Side-chain preferences of a minibinder against a Thiothrix HPt domain-containing protein

The helical site on this HPt domain-containing protein from Thiothrix poses a mixed chemical problem. Leucine, valine and phenylalanine side chains form a nonpolar patch, with acidic and basic residues close by. A binder has to cover the patch while leaving those charges either paired or in contact with water. All structures and outcomes described here are computed, and none rests on a binding measurement.

Target sequence: MEYKITLALDTLIADLGEEEAVDFVRFALPRLNERRELLHTLLDQGDWKAAASLAHKTLSSVRVYDDGSLEAALLTVERQAVAEISQAAFQQDLQDTFKRVLARVEAWLGTIERNRLNSP

Starting binder sequence: SRRARIRETREFEAVLRRMIAKFKVRLKKVSSGDHKKTVRNYISAFKGVLAFEQEALAADRAAL

The two are predicted to dock like this:
Amino acid sequence: MEYKITLALDTLIADLGEEEAVDFVRFALPRLNERRELLHTLLDQGDWKAAASLAHKTLSSVRVYDDGSLEAALLTVERQAVAEISQAAFQQDLQDTFKRVLARVEAWLGTIERNRLNSP
Amino acid sequence: SRRARIRETREFEAVLRRMIAKFKVRLKKVSSGDHKKTVRNYISAFKGVLAFEQEALAADRAAL
């Protein structure tokens, strides 16, 4: 099982502090979901150039989480590999991968917030 | 609303700038080559996130 997202975020805490890591994630998480939705729309419309531009900009956020599958999929979109990114299967896998990353980051945030409420 | 989003984006910019500054200081103190690479990757990632937020802010302000 992959725990890279948790390790990446815990490493961020170790280097910066919990407050700053939580602040970053609280702002970044809804933005990452907005990018997931927009990227899906652009790929469905066949707007390969706009999708590549968005994928390029999104890669910065994704690298924070150290998720190789999402990074690889975004790189494929960034390269405008139309034969692959035009396929419904690729587009669905990208959505599923995005959602998995979002869910794991949300779970990490929820664990941190629960620990804060339970601490003296 | 668009004005609320502008305010939130400015707050996020401030968070990102503080994090980048702290990582730059951290980079000077880290001795391990592997740890330096990790810190450099964070700096690069956060600068990219900041650039995207700056573009979003400019677009929101232009639309007011």
């Amino acid at each position: 099982m992959e725990y890279k997202i948790t390790l990446a975020l815990d490493t961020l805490i170790a280097d910066l502090g919990e407050e700053e890591a939580v602040d970053f994630v609280r702002f970044a998480l809804p933005r990452l979901n907005e990018r997931r939705e927009l990227l899906h729309t652009l790929l469905d419309q066949g707007d390969w150039k706009a999708a590549a531009s968005l994928a390029h900009k999104t890669l910065s956020s994704v690298r924070v989480y150290d998720d190789g599958s999402l990074e690889a999929a975004l790189l494929t979109v960034e390269r405008q590999a139309v034969a692959e990114i035009s396929q419904a299967a690729f587009q669905q896998d990208l959505q599923d991968t995005f959602k998995r990353v979002l869910a794991r980051v949300e779970a990490w945030l929820g664990t941190i917030e629960r620990n804060r409420l339970n601490s003296p | 609303s668009r004005r609320a989003r502008i305010r939130e984006t400015r707050e996020f910019e401030a968070v990102l700038r503080r994090m980048i500054a702290k990582f730059k200081v951290r980079l000077k103190k880290v001795s391990s080559g592997d740890h330096k690479k990790t810190v450099r990757n964070y700096i690069s990632a956060f600068k990219g996130v900041l650039a995207f937020e700056q573009e979003a802010l400019a677009a929101d302000r232009a639309a007011l």

The 64-residue binder meets the site with two helices. Its F12, V15, L16, M19, F23, Y42 and F46 make up a largely nonpolar face, around which its E8, K22, R26, E53 and E55 form salt bridges to the target. Every mutation is in the binder, and each mutant is built on the running best, initially the starting design.

With F52N, predicted binding comes out stronger than for the starting design. On the second helix, F52 lies against target R35 and K57. Asparagine gives up R35, stays against K57 and forms a hydrogen bond to its backbone, while binder R26 settles against target D15. A small amide plausibly suits this polar part of the site better than an aromatic ring. F52N is carried forward.

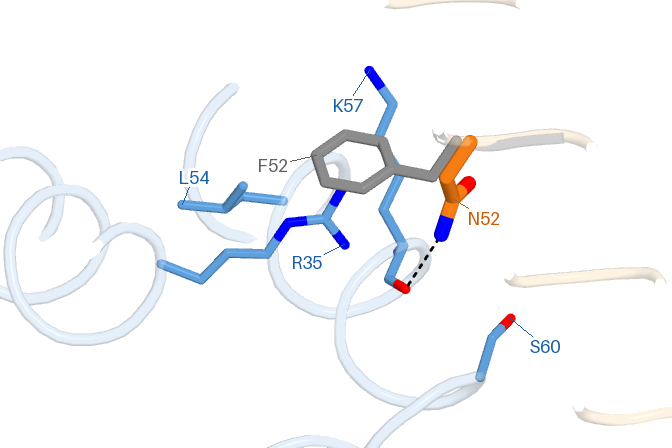
F52N beside target R35, L54, K57 and S60, with the old side chain in gray, the new one in orange and target residues in blue. Here and below, any dashes link polar atoms that lie close in one sampled model; some don't hold up in repeat predictions, and the text doesn't count them.

Following R26Y, the modeled complex shows impaired binding. R26, on the first helix, forms a salt bridge with target D15. Tyrosine still touches D15 and donates a hydrogen bond, but offers no opposing charge. Binder H35 also loses its hydrogen bond to D15, and binder Y42 loses its hold on target A8 and L12. Both the missing charge and the disturbed neighbors may contribute, and R26 is retained.

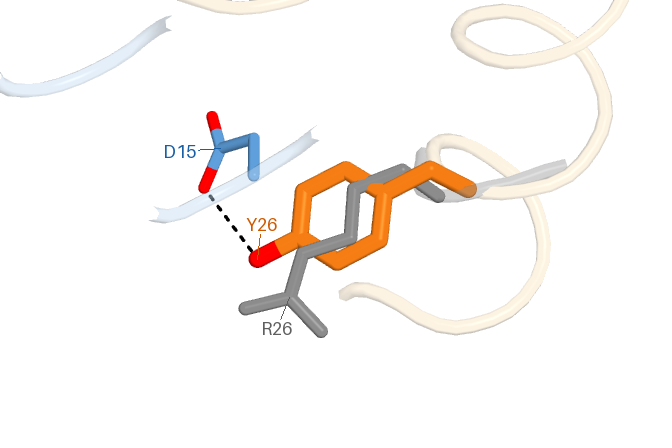
R26Y shown with target D15.

The F12Y variant is expected to bind the target about as well as the running best. From the first helix, F12 nestles among target F24, F27, A28 and R31, and tyrosine reaches the same residues. The shared ring seems to do the work, with the hydroxyl simply tolerated. A salt bridge appears between binder R18 and target E20 without a net benefit, and F12 stays.

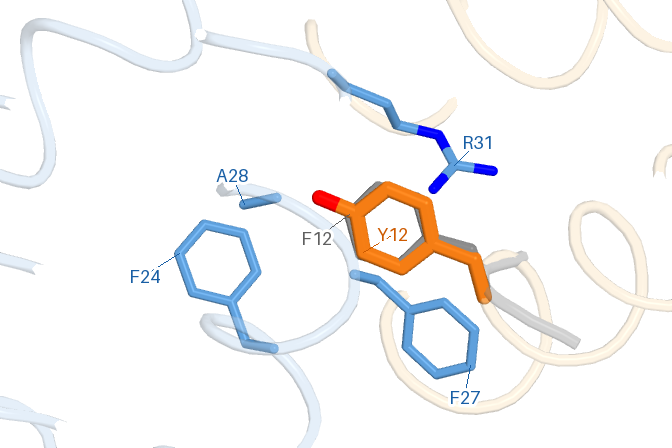
F12Y among target F24, F27, A28 and R31.

What is modeled next is E11R+F12A, and it appears to impair binding severely. E11, on the first helix, rests against target F27, whereas arginine finds no lasting partner. Alanine at position 12 keeps F27 but cannot reach target F24, A28 or R31. Binder E8 loses both F27 and its salt bridge to R31, and new contacts from binder L16 and V49 to F27 do not compensate. Removal of the ring is a likely cause, although this pair does not separate the two effects. Neither mutation is kept.

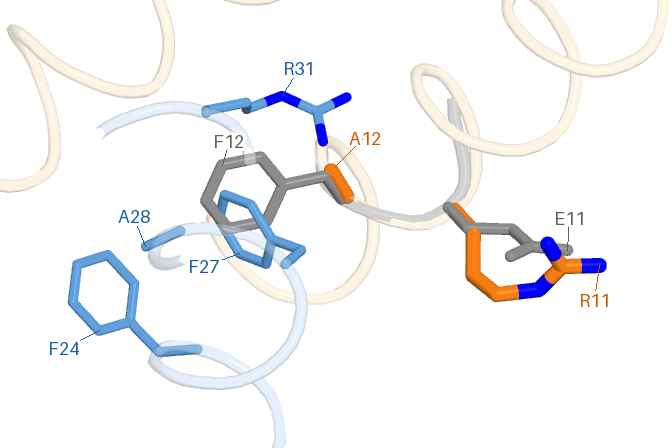
E11R+F12A with target F24, F27, A28 and R31.

For the F12Q+F46W variant, the predicted binding is far worse. In the running best, F12 covers the region around target F27, and F46 on the second helix meets target L12, F24 and V64. The mutant cannot be placed reliably on the target, so its new contacts are unknown. Glutamine may be too polar for the first location, and tryptophan too bulky for the second, but both explanations are conjecture. The pair is dropped.

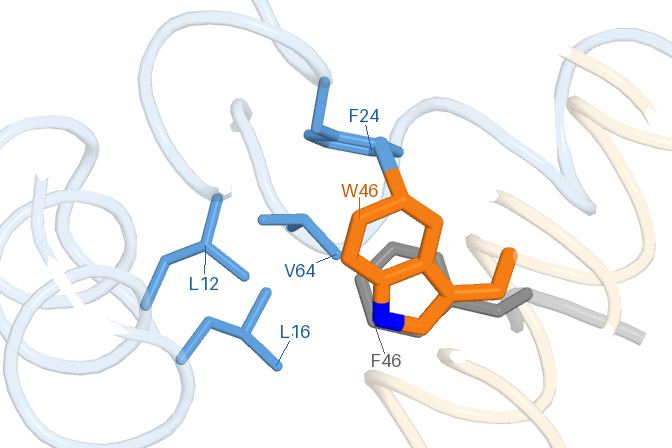
F46W with target L12, L16, F24 and V64.

Carrying Y42P+E53D, the binder is predicted to bind worse than the running best. Both positions lie on the second helix. Y42 hydrogen-bonds to the backbone of target A8 and leans on target L12 and V64, while proline makes no persistent contact. E53 forms a salt bridge with target R31, which the shorter aspartate only grazes. Binder E8 also loses target F27 and R31, and binder H35 loses its hydrogen bond to target D15, although binder V15 gains target F24 and binder R18 pairs with target E20. Proline may distort the helix and aspartate may lack reach, but their shares of the loss are unresolved. Neither is adopted.

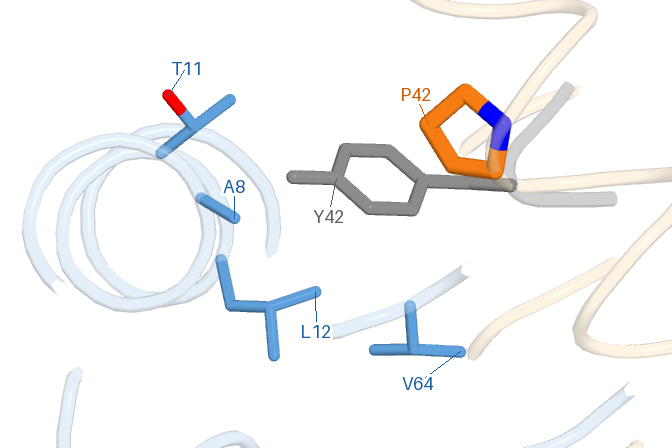
Y42P near target A8, T11, L12 and V64.

With E11A, computed binding comes out about equal to the running best. Alanine touches target F27 just as glutamate does, suggesting that the carboxylate contributes little. This makes F12A the stronger suspect in E11R+F12A, though arginine could carry a penalty of its own. E11 remains.

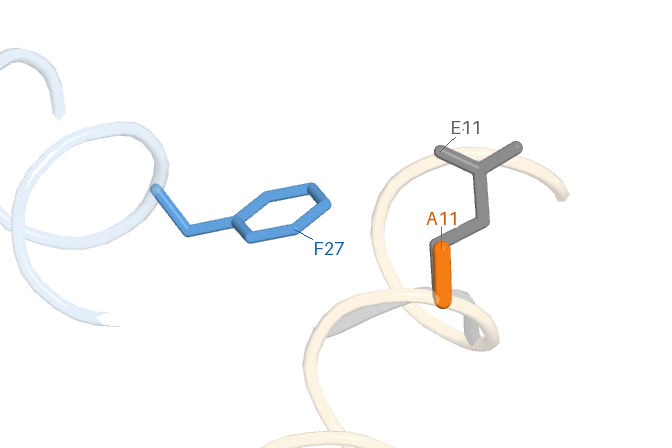
E11A next to target F27.

Following E8D+A45N, the complex shows improved binding in the prediction. On the first helix, aspartate preserves the contact with target F27 and the salt bridge with target R31 that glutamate makes. On the second, A45 skims target S60 and V64, and asparagine extends this faint contact to target R63. Binder R26 fits less closely against target D15, and binder Y42 parts from target V64. These small shifts do not explain the gain, and neither mutation can be credited alone. Both enter the running best.

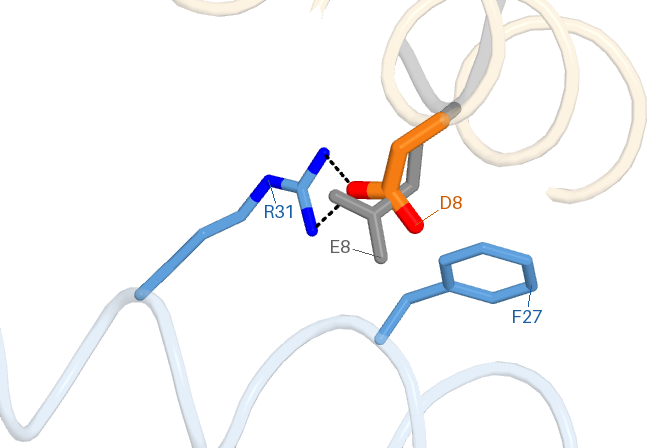
E8D with target F27 and R31.

The R7A variant is expected to bind about as tightly as the running best. Neither arginine nor alanine at this first-helix position engages the target consistently, which probably explains why removing the charge matters so little. R7 is left in place.

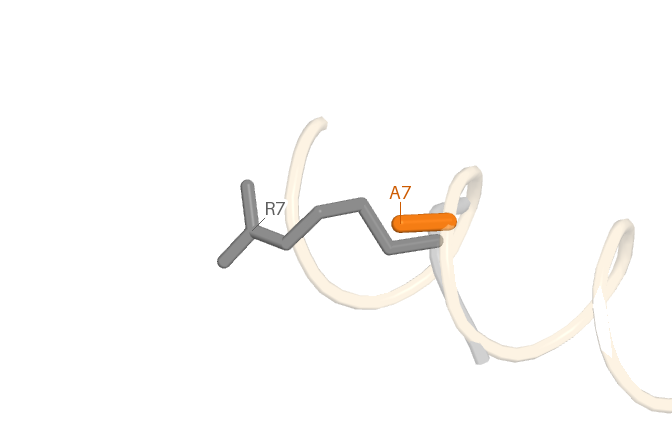
R7A, with no target residue near enough to be drawn.

The mutant modeled in this case is V15M+V49S, and it appears to weaken binding greatly. V15 on the first helix contacts target D23 and F27, and methionine adds target F24. V49 on the second helix sits against target S60 and S61, which serine hardly reaches. Binder F46 loses target L12 and V64, and binder K22 no longer lies along target E20, although binder Y42 regains V64. Methionine may crowd the nonpolar core, serine may leave a gap, or both. The two valines are retained.

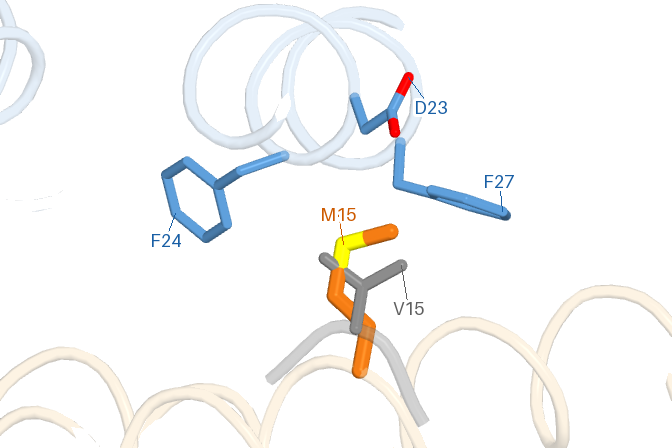
V15M with target D23, F24 and F27.

For the K29Q variant, modeled binding is essentially no different. Position 29 lies late in the first helix, where neither lysine nor glutamine has a stable partner on the target. Its charge seems unimportant to the interface, and the mutation is not carried forward.

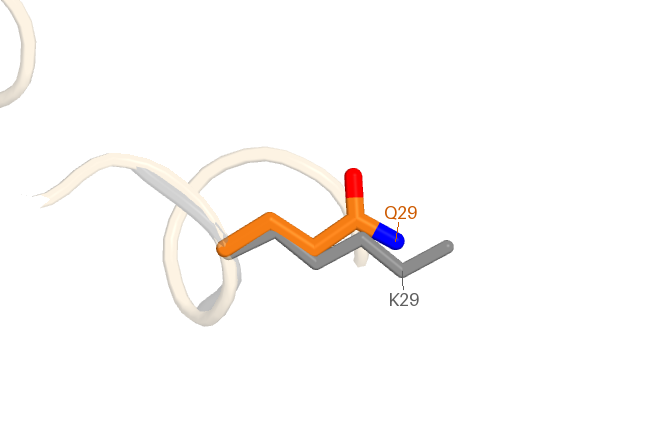
K29Q, with no target residue within drawing distance.

Carrying M19G, the binder is predicted to bind better than the running best. M19 projects from the first helix onto target L16 and F24, whereas glycine only brushes that leucine. Elsewhere, binder R26 closes onto target D15, binder Y42 gains a hydrogen bond to the backbone of target L12, and binder F46 exchanges target V64 for target L16. Glycine usually costs both helix stability and buried surface, so a reasonable inference is that removing the methionine lets neighboring residues seat better. M19G joins the running best.

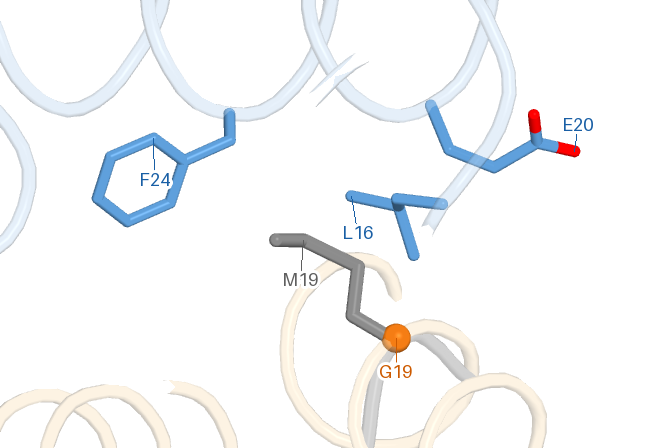
M19G facing target L16, E20 and F24.

With V15I, predicted binding comes out about level with the running best. V15 now touches target D23, F24 and F27. Isoleucine keeps D23 and F27 but not F24, and binder R26 eases away from target D15. A similar branched side chain seems acceptable, with no advantage from the extra carbon, and V15 stays.

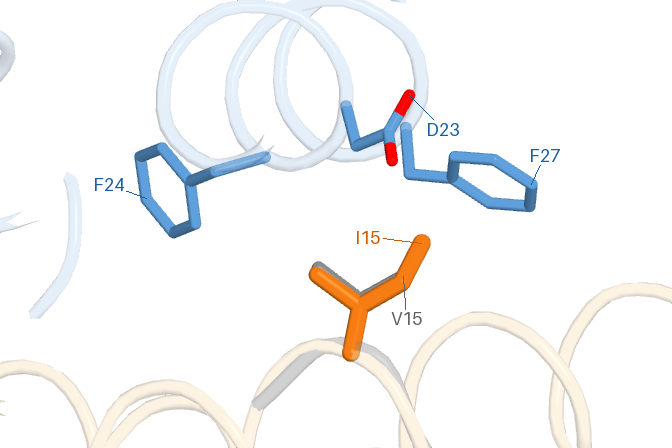
V15I beside target D23, F24 and F27.

Following F12V, the computed complex shows weaker binding. Valine retains target F27 but loses the ring's contacts with target F24, A28 and R31. Binder D8 and E11 lose touch with F27, while binder L16 and V49 come against it, much as in E11R+F12A. This single mutation suggests that nonpolar character alone is insufficient at position 12, and that the reach of an aromatic ring matters. F12 is kept.

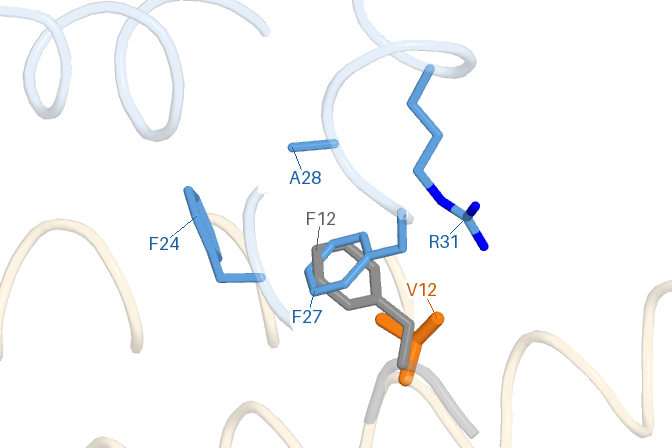
F12V among target F24, F27, A28 and R31.

The R26K variant should, by prediction, bind about as well as the running best. Lysine reproduces both the close contact and the salt bridge that arginine makes with target D15. Together with R26Y, this points to positive charge on a long, flexible side chain as the useful feature. The running best is unchanged.

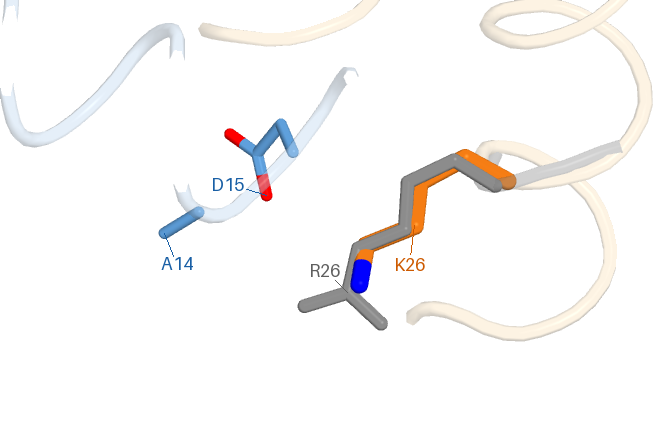
R26K with target A14 and D15.

What is modeled here is T9E, and it appears to leave binding largely unaffected. T9, on the first helix, has only glancing contact with target R31, and so does glutamate. Opposite charges lie near each other without forming a salt bridge, perhaps because binder D8 and E53 already engage R31. T9 is retained.

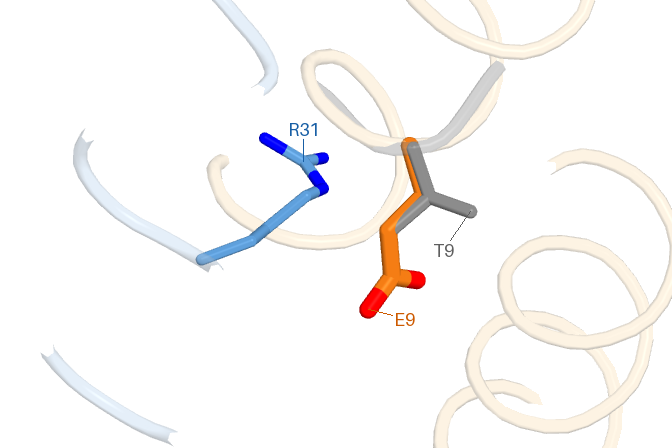
T9E near target R31.

The best design overall carries E8D+M19G+A45N+F52N. Its interface is modeled with confidence, and its predicted binding is far better than that of the starting design.

Final binder sequence: SRRARIRDTREFEAVLRRGIAKFKVRLKKVSSGDHKKTVRNYISNFKGVLANEQEALAADRAAL

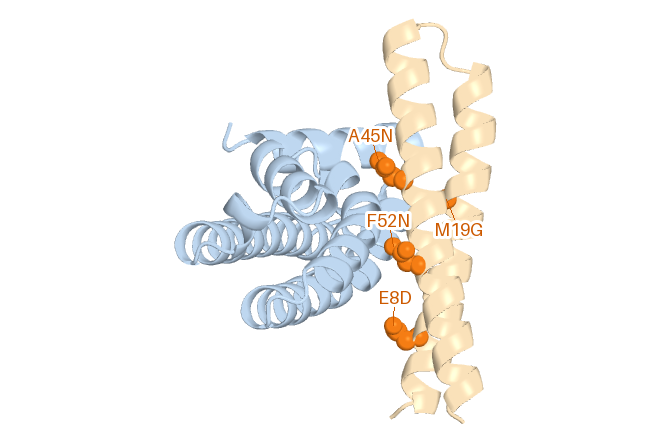
The whole final complex, with the target in pale blue, the binder in pale orange and the side chains that differ from the start as orange spheres.

Against this target, the predictions favor a closely fitted nonpolar center bordered by matched polar groups. Binder position 12 does best with an aromatic ring, phenylalanine or tyrosine, spanning target F24, F27, A28 and R31. Valine or isoleucine suits position 15, and glycine is preferred to methionine at 19. Binder F23, Y42 and F46 cover the region around target L12, and binder V49 covers target S60 and S61, although no single mutation tests these roles. At the border, the predictions favor arginine or lysine at 26 opposite target D15, and asparagine over phenylalanine at 52 beside target K57. The best model also has acidic residues at binder positions 8 and 53 reaching target R31, and pairs binder K22 and E55 with target E20 and K57, respectively.

Binder positions 7, 9, 11 and 29 tolerate the single mutations tried. The predictions argue against a small side chain at 12 and against trading the charge at 26 for tyrosine. They also disfavor E11R+F12A, F12Q+F46W, Y42P+E53D and V15M+V49S as combinations, each of which alters a residue that covers target surface through close nonpolar contact.